The starting design is a nanobody (VHH) directed at an IraD/Gp25-like domain-containing protein from Betaproteobacteria.

Target sequence: MSSYTGMDAATGRAIHDDDHIRQSIARILTTPRGSRIERREFGSILPDLIDRPLNGKTRMQAMATTVMALAAWEPRIELTRVLLQTGTGAAAGALTIDIDARRRAGGQPLQFAIPLRS

Starting design: EVQLVESGGGVVQPGGSLRLSCAASGFTFSDIIMYWYRQAAGIERELIASIDTDGTARTVDSVKGRFTISRDNSENTMYLQMNSLRAEDTGLYYCTATQLRGSGEGLNVKHYWGQGTLVTVSS

Computed backbone of the complex, before any changes:
Amino acid sequence: MSSYTGMDAATGRAIHDDDHIRQSIARILTTPRGSRIERREFGSILPDLIDRPLNGKTRMQAMATTVMALAAWEPRIELTRVLLQTGTGAAAGALTIDIDARRRAGGQPLQFAIPLRS
Amino acid sequence: EVQLVESGGGVVQPGGSLRLSCAASGFTFSDIIMYWYRQAAGIERELIASIDTDGTARTVDSVKGRFTISRDNSENTMYLQMNSLRAEDTGLYYCTATQLRGSGEGLNVKHYWGQGTLVTVSS
């Protein structure tokens, strides 16, 4: 049995559901795809994409990659909008992905801001 | 407006084969990313296969070499060929699609789910 997924679900703490969802989203987006051939595809190629200079094409790719990764690995939410935010001034080079979603059960709107690079 | 209709599920013995189909309507088929998910009796849907707009296909390790995803843009249909079926493959199989809209400033996202088609592998 996979211990990693079970450990996250087995915390059993009385934590807010959106905190658990936020942790899951952050893991999915910031975990590089497995480096081993024919291994699980958990995570995303997002770390590889943002390792390069950001431009209009790369910015679009990063947002689309976010949608694909979360659709694949986080079934508790339906994404409604994704926006890549770039830092300014002292925070130049920082990247955050803003995610608007709805909880699939009940339809509660959710919003997350996930740091990708500081 | 968008509809996803699965077919091809049924009862099959271990070692058997099934081919699932998903007919998509209500959008330009070549502009969407499509997926197969499976939900076993229990608690979780799991991704099993995906196919991008350019035809790039991926399958998860548990079905690699046994399941093949494909798409036929002229028939607006995605397929899942399932070979060497095992009891643990039993479950409800969902066709899903992702449509992206927008440019530059942000992407609006719409996911669609079919109703599912049941696959039962039992002796």

All structures here are predicted, and every binding outcome is inferred from them rather than measured.

The binder's CDR3 lays L100, L107 and V109 against a target surface that includes helix residues M60, M63, A64 and V67. L107 and V109 also form backbone hydrogen bonds with target strand residues V82 and T80. Further along the helix, binder I33 and D52 meet M68, Y35 meets A71, and L47 meets A72.

## Design 1: V109Y

V109Y is predicted to impair binding severely. The binder's valine sits against target V67, L79 and T80, whereas the tyrosine variant cannot be placed reliably. The ring is probably too large for this site between helix and strand.

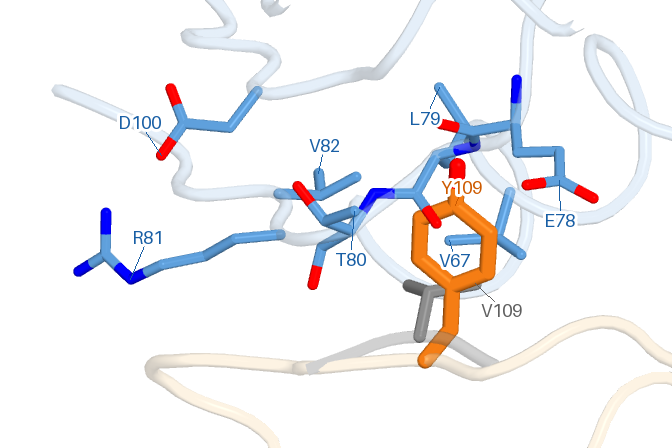
V109Y overlaid on the earlier pose near target V67, L79 and T80, with the old side chain gray, the new one orange and target residues blue. In every panel, a dashed line is a polar contact in that particular model; the description keeps to bonds found in a majority of the models.

## Design 2: E105V

Predicted binding is essentially unchanged by E105V. In CDR3, the glutamate only grazes target R81 and L83, while valine rests on L83. This added nonpolar contact brings no evident benefit and is not kept.

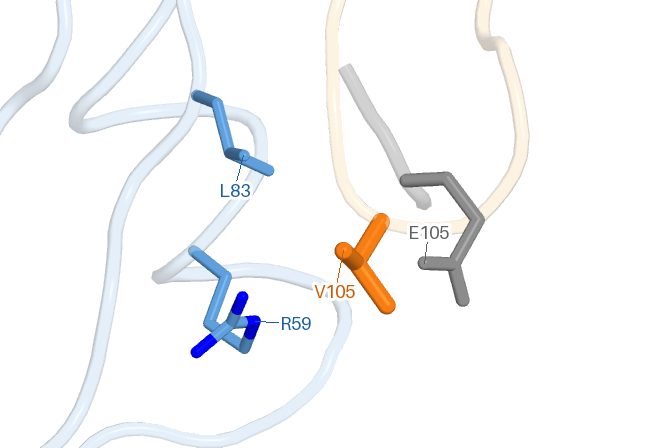
E105V with target R59 and L83.

## Design 3: G104R

G104R makes little difference to predicted binding. The CDR3 glycine's backbone hydrogen bond to target R59 disappears, and arginine finds no lasting partner, suggesting that the bond is dispensable.

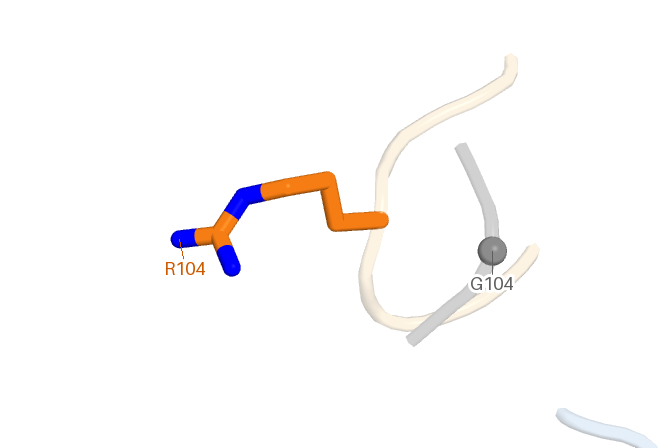
G104R, with the old binder overlaid on the new pose and no target residue near enough to draw.

## Design 4: G104Q

With G104Q, binding is again predicted to stay about level. Glutamine likewise gives up the bond to target R59 without forming a stable contact. The position seems to tolerate long side chains, charged or neutral, without using them.

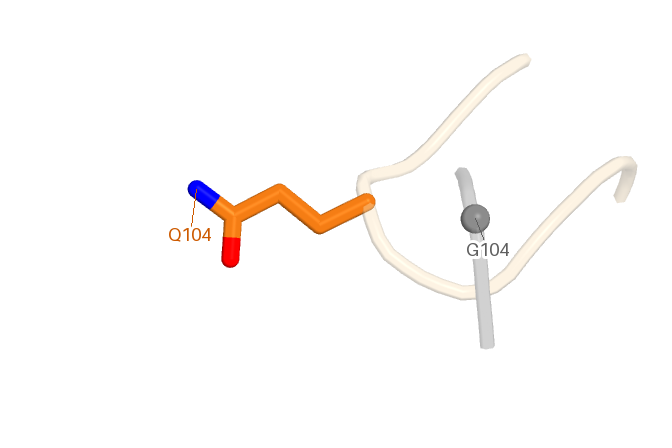
G104Q, with the old binder overlaid on the new pose and no target residue in range.

## Design 5: L100D

The replacement L100D is predicted to impair binding. Leucine in CDR3 covers target A64 and V67; with aspartate, the binder's placement becomes uncertain. A short, charged side chain is probably costly to bury against this nonpolar helix face.

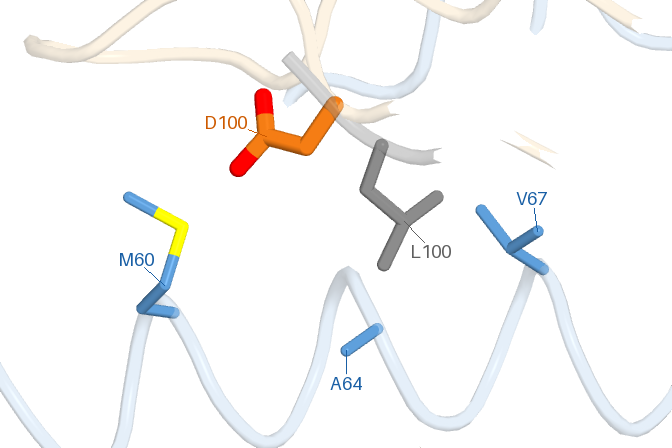
L100D with target M60, A64 and V67.

## Design 6: G106I

G106I leaves predicted binding much as it is. Glycine lightly brushes target M63, V82 and L83, while isoleucine leans on R81. Elsewhere in CDR3, E105 gains a salt bridge to target R59, but L107 loses contact with target M60. These changes may offset each other.

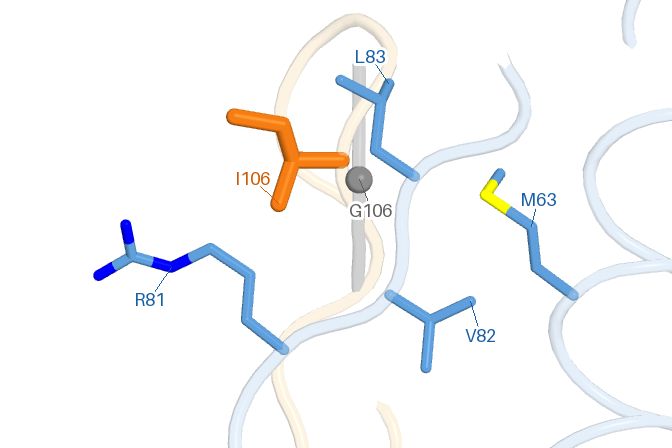
G106I with target M63, R81, V82 and L83.

## Design 7: N108R

No appreciable change in binding is predicted for N108R. The CDR3 asparagine skims target T80 and R81, and arginine skims only T80. Neither appears engaged enough to matter here.

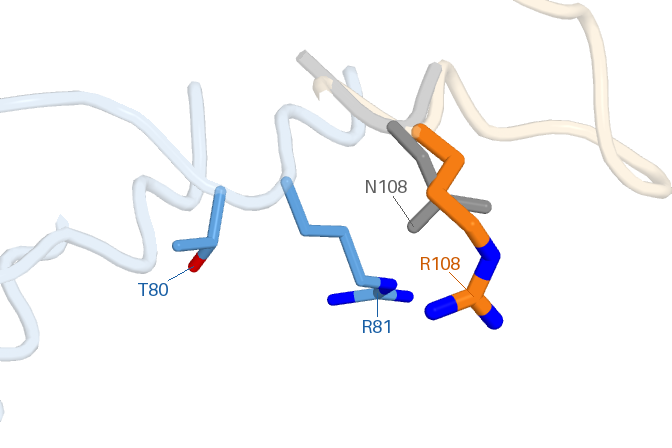
N108R with target T80 and R81.

## Design 8: V109W

V109W is predicted to impair binding greatly, so the starting design remains the best design so far. Valine's fit against target V67, L79 and T80 gives way to an unreliable placement. As with tyrosine, bulk may prevent the backbone from pairing with T80.

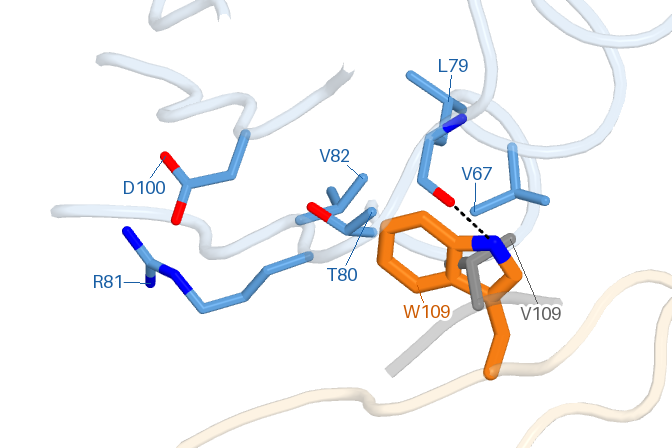
V109W with target V67, L79, T80 and V82.

## Design 9: S103E

S103E is predicted to improve binding and is carried forward. Serine has only marginal contact with target M60, whereas E103 makes a backbone hydrogen bond to target R81. Binder N108 also bonds to R81 and E105 forms a salt bridge with target R59, although L107 leaves M60.

Those last two changes also accompany G106I without benefit, so the bonds to R81 are the likelier explanation. A negative charge may also suit a loop lying near target arginines.

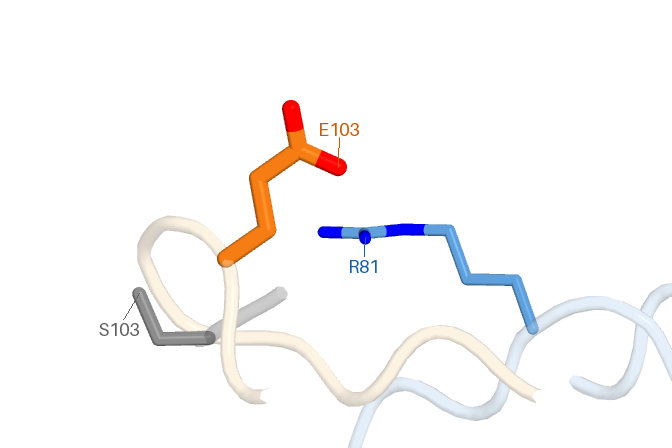
S103E with target R81, the old binder overlaid on the new pose.

## Design 10: T98V+G102P

Added to S103E, T98V+G102P is predicted to improve binding, giving a new best design so far. In CDR3, proline settles onto target M60, which glycine hardly reaches, and may stiffen the loop. V98, like threonine, only grazes target V67, and now A71 too.

Binder Y35 gains a hydrogen bond to the backbone of target M68 and contact with A72, while binder E44 forms a salt bridge with target R104. Because the replacements arrive together, neither can take the credit alone.

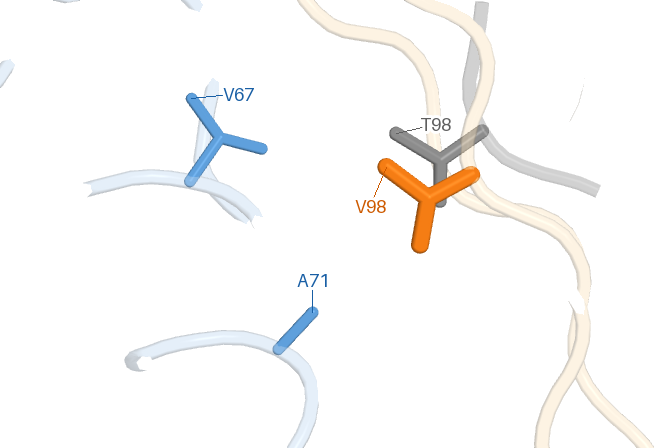
T98V with target V67 and A71.

## Design 11: H111R

H111R is predicted to bind about as well as the best design so far and is not retained. The CDR3 histidine contacts target E78 and L79 and hydrogen-bonds to the L79 backbone. Arginine contacts A71 and E78 and bonds to the A71 backbone instead, apparently an even trade.

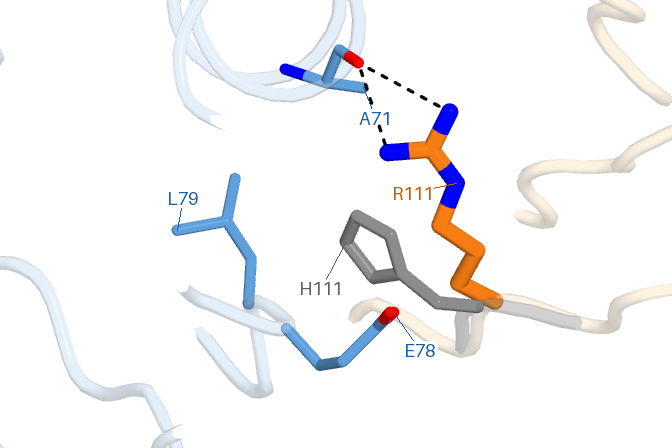
H111R with target A71, E78 and L79.

## Design 12: V109W

On the T98V+G102P+S103E background, V109W is again predicted to impair binding sharply. No dependable arrangement replaces valine's contacts with target V67, L79 and T80. The changes elsewhere in the loop seem to make no room for tryptophan.

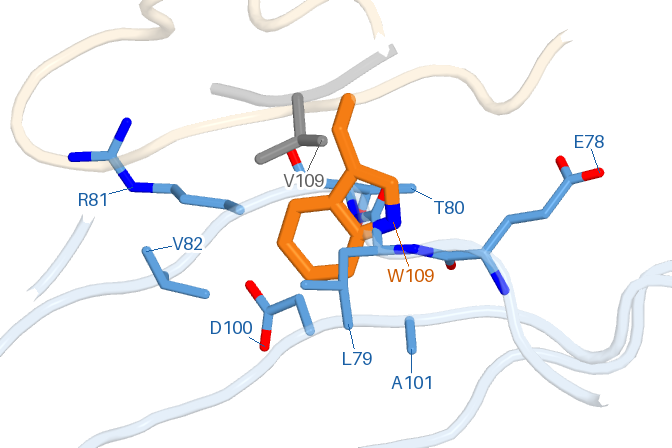
V109W overlaid on the earlier pose near target E78, L79, T80, R81 and V82.

## Design 13: V109I

V109I is predicted to impair binding, though less than the aromatic replacements. Isoleucine keeps valine's contacts and backbone bond and also reaches target R81 and V82. However, binder H111 no longer rests on target L79, and binder E44 loses its salt bridge to R104. Even one extra carbon may shift how the binder sits.

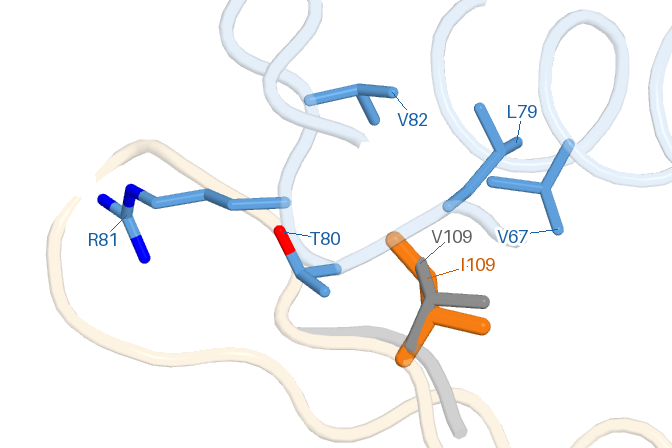
V109I with target V67, L79, T80, R81 and V82.

## Design 14: P102G+G106A

Together, P102G+G106A are predicted to impair binding. Alanine gains contact with target R81 and L83, but glycine largely gives up proline's hold on M60. Binder E103 loses its bond to R81, and E44 its bridge to target R104. Removing proline is a plausible cause, since position 106 tolerates isoleucine in the starting design, but the effects are not separated.

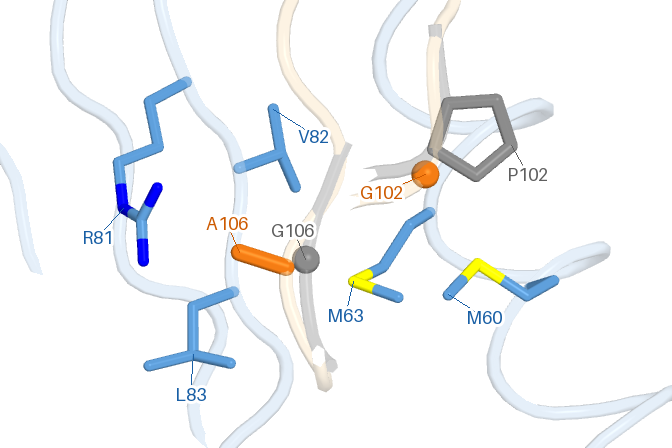
P102G+G106A with target M60, M63, R81, V82 and L83.

## Design 15: L100M

L100M is predicted to improve binding and joins the best design so far. Methionine covers target A64 and V67 just as leucine does, so the contacts do not explain the gain. Its flexible, unbranched chain may fit the helix more comfortably while preserving the nonpolar character that aspartate lacks.

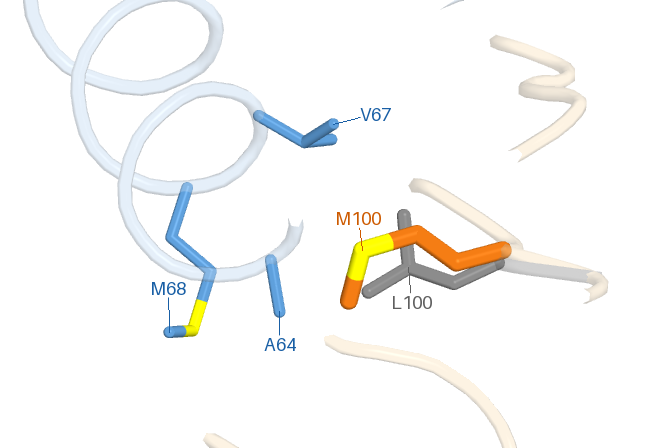
L100M with target A64, V67 and M68.

## Design 16: L107F

The replacement L107F is predicted to impair binding. Phenylalanine retains leucine's contacts with target M60, M63 and A64 and the backbone bond to V82, but binder E103 loses its bond to target R81. The larger ring may displace the neighboring part of CDR3.

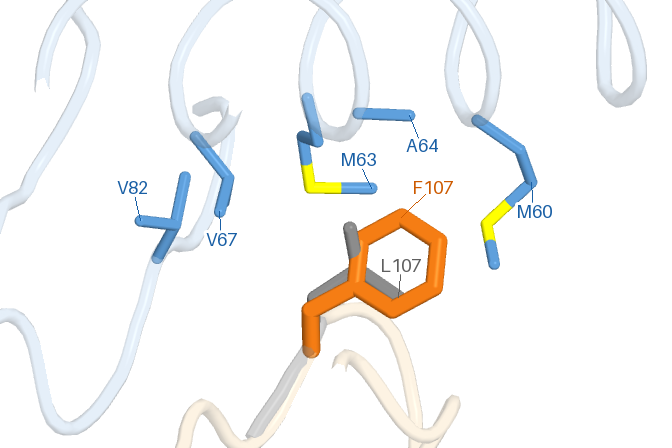
L107F with target M60, M63, A64, V67 and V82.

## The resulting design and the target's preferences

The best design overall is design 15, carrying T98V+L100M+G102P+S103E. It is predicted to bind far better than the starting design.

Final sequence: EVQLVESGGGVVQPGGSLRLSCAASGFTFSDIIMYWYRQAAGIERELIASIDTDGTARTVDSVKGRFTISRDNSENTMYLQMNSLRAEDTGLYYCTAVQMRPEGEGLNVKHYWGQGTLVTVSS

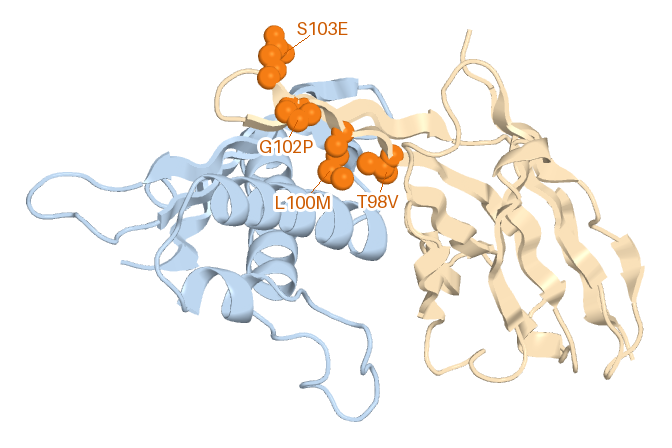
The final complex, with the target pale blue, the binder pale orange and side chains that differ from the start as orange spheres.

The predictions favor a CDR3 that covers the target's nonpolar helix face while pairing its backbone with strand residues T80 and V82. Binder positions 100, 107 and 109 form this core, best filled by methionine, leucine and valine among the residues tried. Glutamate is favored at 103, as is proline at 102 together with valine at 98.

Around the core, binder Y35 and Y37 hydrogen-bond to the target helix backbone, and binder R58, K64 and D61 form salt bridges with the target's R40 and E41 loop, although these positions are untested. Single replacements at binder positions 104, 105, 106, 108 and 111 change little. The predictions argue against aspartate at 100, phenylalanine at 107 and, above all, side chains larger than valine at 109, especially aromatic ones.